Target: ODP domain-containing protein (possibly a single domain of it)

Target sequence: MRTALFIPYYDVYTEVTPIMDGDILELENGRELMFITSPYLHFPGAFTTYDKQTKTLFSSDIFGAFSIDWELYANENYIEAMRVFHEPYIPHKSAIENFLNKIKNLEINMICPQHGSIINKDIQKYVEALRTFEVGTWL

Starting minibinder sequence: GDRDRYKVHLFLQSPEDFLVVLESPDGDDVVAQVQRSGDRLRVLAAPLGGDGPEPYELVFKVNPDQKSLRGIVRLVLDRVRELADR

Structure prediction before any mutation:
Amino acid sequence: MRTALFIPYYDVYTEVTPIMDGDILELENGRELMFITSPYLHFPGAFTTYDKQTKTLFSSDIFGAFSIDWELYANENYIEAMRVFHEPYIPHKSAIENFLNKIKNLEINMICPQHGSIINKDIQKYVEALRTFEVGTWL
Amino acid sequence: GDRDRYKVHLFLQSPEDFLVVLESPDGDDVVAQVQRSGDRLRVLAAPLGGDGPEPYELVFKVNPDQKSLRGIVRLVLDRVRELADR
């Protein structure tokens, strides 16, 4: 669902539409923001947003970490911070595999999680780490 | 005209998380990822300038009269606008 609010001194438009996978918000200056649904990462209606011009993925919970475990930019400890944020909460590896398949052909220069460190180099290293997490384990 | 016009797009990601896209009349668009946790609001704001994003983090303490979705969006917009004016 998408809603714009009126604020004093601003034109605000209200739109009520469901987000569908691959939907594009085209801004007046021609910028395109593409929405990529990511079910169960970490909730059924989760989605990410990709800015085509800057090749930036606003990844919501994906690639994220708990606040105690991250700095503004990812460092050598960040993959472990990601692991503890993802492995206990994702029910099946197909959720991760489905999402990674959706982004496999995108050029990504920066990943901005909603909570966690910004990843602005070695993007593929973090993508591969996510692919290898042991989610949905039962003992 | 006699006032600046912004377009504000709001996308609910979960009960506590949402995305705000701000279109400035000057073309300096901003994507803000907002997370509410209790009386705190954490925002990762990313201006989408021509040289690529230069993200920054904002943290707000939310007063009881600012807990509405409209109040939260206003806080975010006001702070983003202040930083853009520097």

All structures and binding outcomes here are computed by a model, not measured.

## Variant 1

Think of K7Y+F18L+E57L in the binder as a large downgrade to predicted binding. In the starting design, K7 on the first strand forms a salt bridge with target E28, while F18 and E57 only graze the target. Tyrosine cannot keep that charge pair, but the variant cannot be placed reliably on the target, and no single replacement can be blamed.

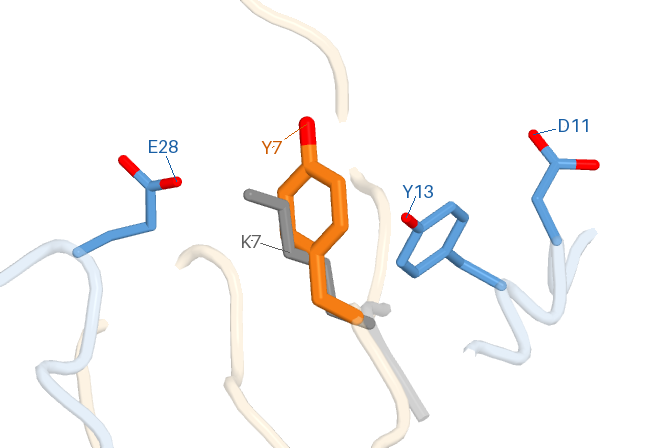
K7Y near target D11, Y13 and E28, with the old side chain gray, the new one orange and target residues blue. These views use one predicted model apiece and draw its polar contacts as dashes; the text goes by what most predictions agree on, which may be fewer bonds.

## Variant 2

L48M in the binder: predicted to bind less well than the best design so far. On the fourth strand, L48 rests against target R31 and F58. Methionine keeps the backbone hydrogen bond and packing with R31 but trades F58 for target L33 and D51. Branched leucine probably fits the aromatic ring better.

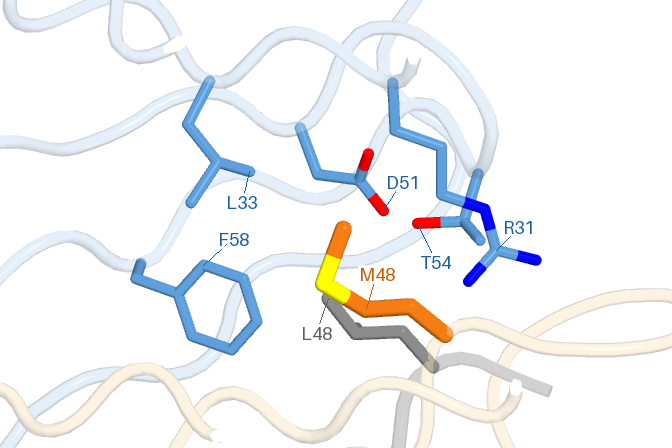
L48M among target R31, L33, D51, T54 and F58.

## Variant 3

R5T+F18L+D29L may render the binder less potent than the best design so far, by prediction. Binder loop residue D29 hydrogen-bonds to target N29 and pairs with target R31. Leucine only leans on target L27 and R31, and the pose shifts. Binder positions 5 and 18 have little contact before or after. The lost polar bonds are a plausible cause, though not an isolated one.

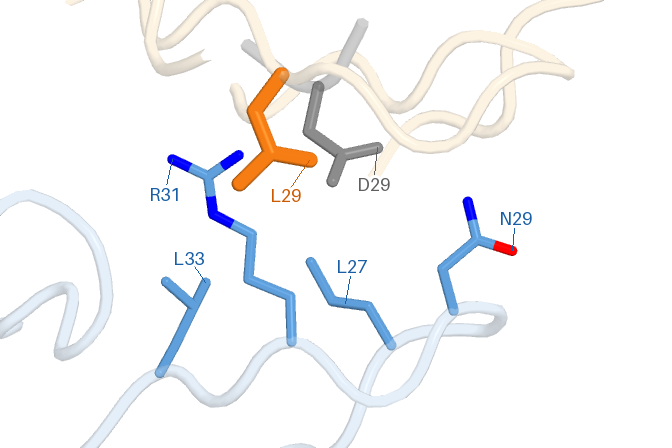
D29L beside target L27, N29, R31 and L33.

## Variant 4

Think of E57P as an upgrade to predicted binding. On the binder's fifth strand, glutamate only brushes target W70, whereas proline settles against target L72. A compact nonpolar ring likely suits this hydrophobic spot better than a charge does. E57P is carried forward.

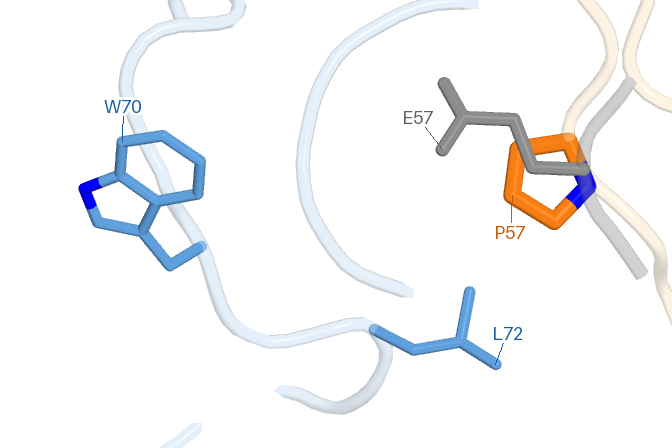
E57P near target W70 and L72.

## Variant 5

Y6F in the binder: likely a poorer binder than the best design so far, as modelled. Y6, on the first strand, makes a backbone hydrogen bond with target D11. Phenylalanine loses it and merely skims target P8. Since only a hydroxyl is removed, the effect on the backbone is presumably indirect.

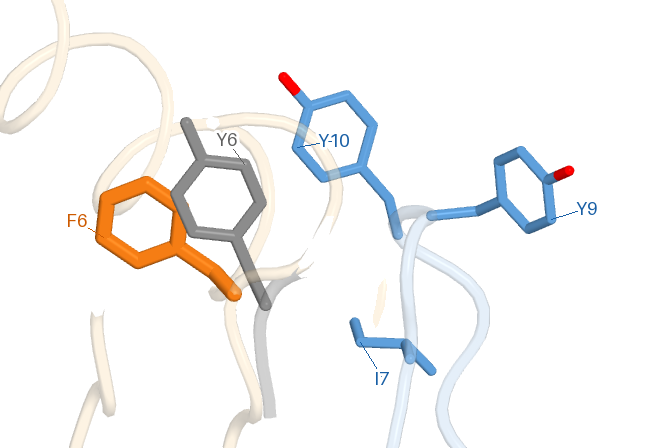
Y6F near target I7, Y9 and Y10.

## Variant 6

D17S+Q35E+S37E may render the binder more potent than the best design so far, by prediction. On the third strand, E35 keeps glutamine's hydrogen bond and packing with target H115, but loses target Q114 and sits near the like charge of target D61. E37 newly brushes H115, and position 17 on the second strand trades a faint touch on target F43 for one on Q114.

Elsewhere, binder K7 gains target Y13 and binder V73 gains target L5. Acidic groups may suit the histidine, but the credit cannot be divided. All three replacements join E57P in the best design so far.

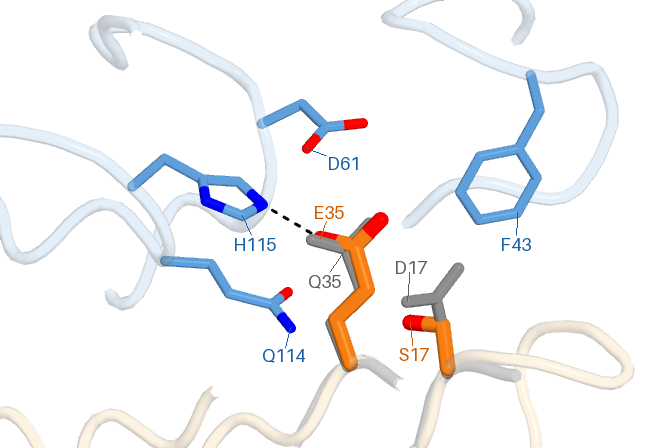
Q35E and D17S with target F43, D61, Q114 and H115.

## Variant 7

Think of E23D as a downgrade to predicted binding. On the binder's second strand, both acids contact target L27 and hydrogen-bond to the backbone of target E28. The losses lie farther off, where binder R5, Y6 and L10 give up contacts with target D11, Y10 and Y13, respectively. The local contacts do not explain why.

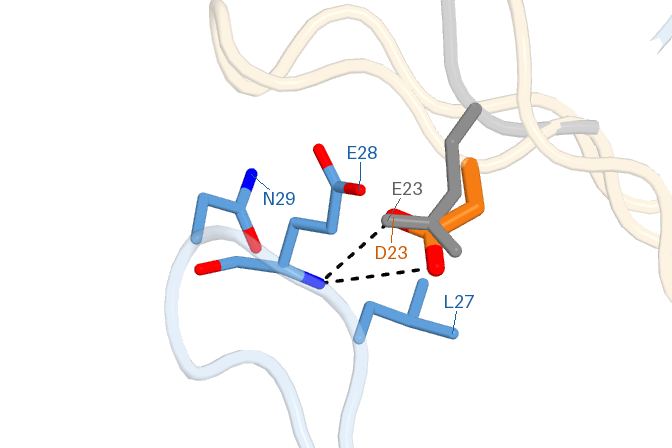
E23D beside target L27, E28 and N29.

## Variant 8

L19F+E23D+D78S in the binder: predicted to bind far less well than the best design so far. Second-strand L19 lies against target F35, F47 and T49, and phenylalanine exchanges F35 for target F58. On the binder's helix, serine loses D78's hydrogen bond to target Y10. E23D already lowers predicted binding alone, and the added cost could come from either other replacement.

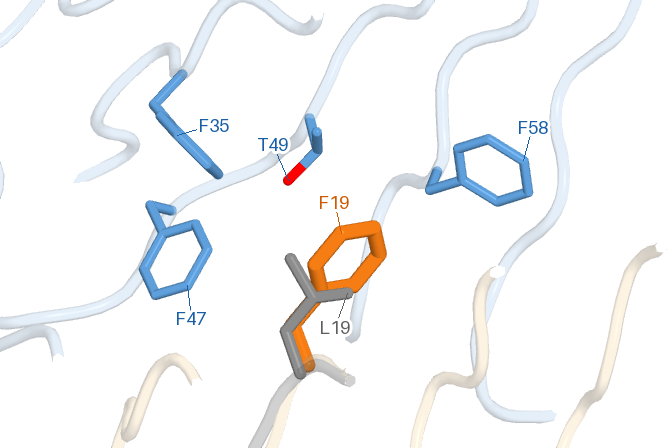
L19F among target F35, F47, T49 and F58.

## Variant 9

R74D may render the binder far less potent than the best design so far, by prediction. Helix residue R74 lies against target I7, while the short aspartate makes no lasting contact. The pose shifts, and binder R5 loses its salt bridge to target D11. Arginine's long chain may help hold this stretch of the target in place.

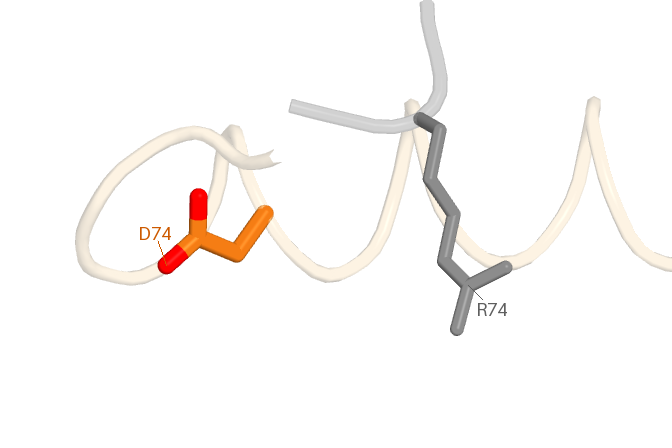
R74D, with the old binder laid onto the new pose and no target residue close enough to draw.

## Variant 10

Think of R42H as a downgrade to predicted binding. Both side chains, on the binder's fourth strand, rest on target H115, so the contacts offer no clear explanation. Arginine's reach or positive charge may matter.

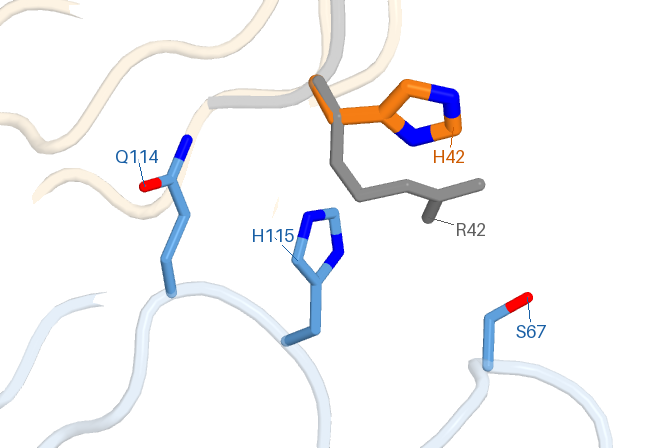
R42H near target S67, Q114 and H115.

## Variant 11

Y6F in the binder, now alongside the four retained replacements: predicted to bind less well than the best design so far. Here Y6 both leans on target Y10 and pairs its backbone with target D11. Phenylalanine keeps only a faint touch on D11. The same outcome in two backgrounds suggests that the hydroxyl matters.

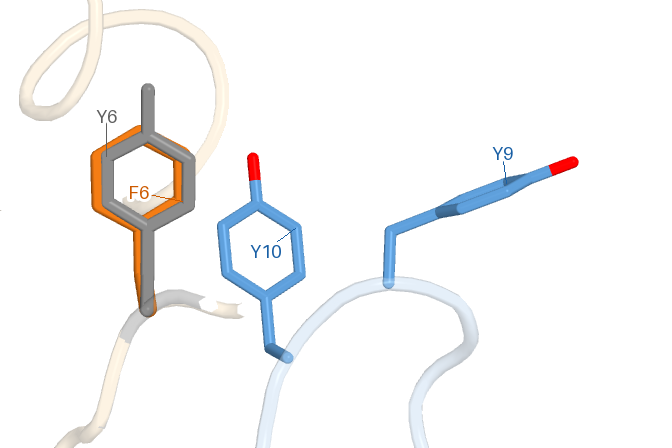
Y6F beside target Y9 and Y10.

## Variant 12

L19F+E37W+D78E may render the binder far less potent than the best design so far, by prediction. F19 keeps leucine's partners and adds target F58, but W37 loses the light touch on target H115, and E78 loses the hydrogen bond to target Y10 despite keeping the charge. The pose shifts. As in variant 8, positions 19 and 78 change together, so crowding at one cannot be separated from a lost bond at the other.

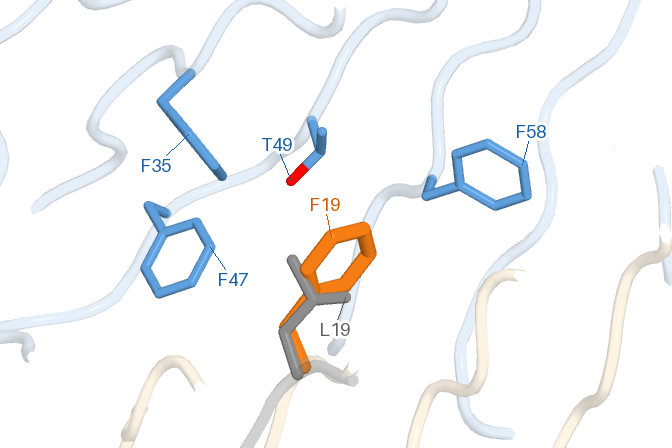
L19F with target F35, F47, T49 and F58.

## Variant 13

Think of Y6L as a large downgrade to predicted binding. Leucine holds neither target Y10 nor D11, and nearby binder V8 loses its own contacts with both. Leucine costs more than phenylalanine, which suggests that the aromatic ring, as well as the hydroxyl, supports this strand pairing.

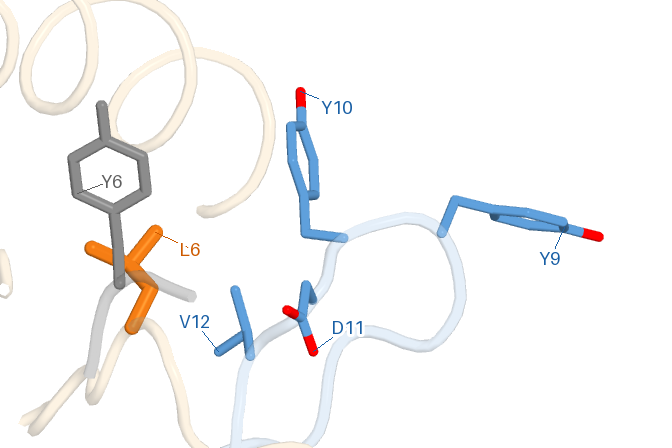
Y6L near target Y9, Y10, D11 and V12.

## Variant 14

P25A in the binder: likely a much poorer binder than the best design so far, as modelled. Neither residue makes lasting target contact from this loop, yet binder R5, K7 and V8 lose contacts with target D11, Y13 and Y10, respectively. Proline's rigidity may shape the loop and help position the neighboring strands.

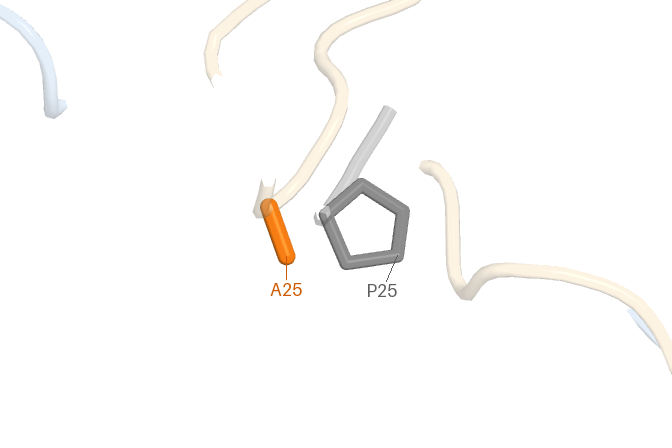
P25A, with no target residue close enough to draw.

## Variant 15

R81E may render the binder far less potent than the best design so far, by prediction. Helix residue R81 only grazes target Y10, and glutamate loses even that. Binder R5 and Y6 also lose contacts with target D11 and Y10. So light a touch hardly explains the drop, and the charge reversal may disfavor this acidic stretch of the target.

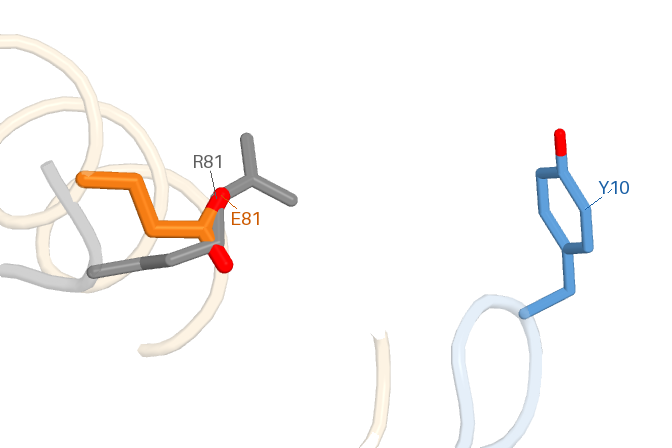
R81E near target Y10.

## Variant 16

Think of R5S+Y6S+L48R as a large downgrade to predicted binding. All three positions lose steady contact: R5 with target Y9, Y10 and D11, Y6 with Y10 and D11, and L48 with target R31 and F58. Binder V8 also loses its backbone pairing. The serines may be too small, and the new arginine may be repelled by R31, but their shares are unknown.

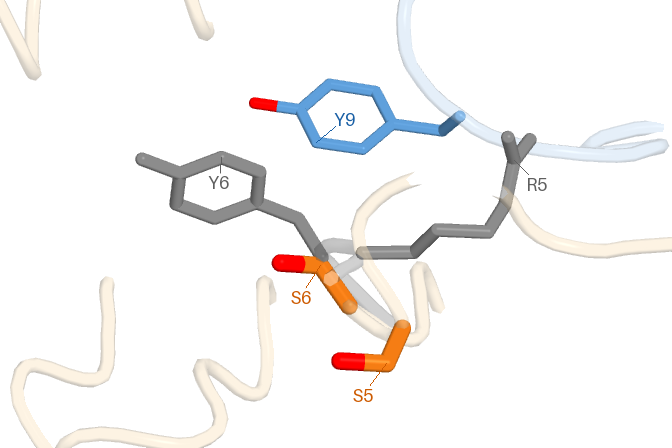
R5S and Y6S near target Y9, with the old binder laid onto the new pose.

## What the predictions favor

The best design overall is variant 6, carrying D17S+Q35E+S37E+E57P. It is predicted to bind far better than the start, and its interface is modelled with confidence.

Final sequence: GDRDRYKVHLFLQSPESFLVVLESPDGDDVVAQVEREGDRLRVLAAPLGGDGPEPYPLVFKVNPDQKSLRGIVRLVLDRVRELADR

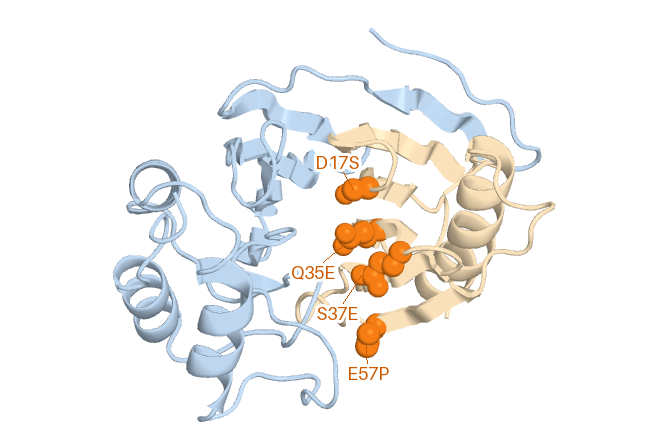
The final complex, with the target pale blue, the binder pale orange and side chains that differ from the start as orange spheres.

The predictions favor a first binder strand that pairs through Y6, V8 and L10 with the target's backbone from D11 to E15. Tyrosine is preferred at binder position 6, and R5 and K7 supply positive charges for target D11 and E28. On the helix, long, basic R74 and R81 are favored, and D78 hydrogen-bonds to target Y10.

Binder F11, L19, V21, V31, L44 and L48 provide nonpolar cover for the target's sheet, including L25, L33, F35, F47, F58 and C112, although most of these positions are untested. Leucine is preferred to methionine at 48, and proline at 57 suits target L72. At the polar edges, binder D29 pairs with target R31, and E35 and R42 meet target H115.

The predictions argue against replacing Y6, putting acids at 74 or 81, shortening E23, swapping R42 for histidine or removing the loop proline at 25. Phenylalanine at 19 and changes at 29 or 78 are also suspect, though they appear only in combinations.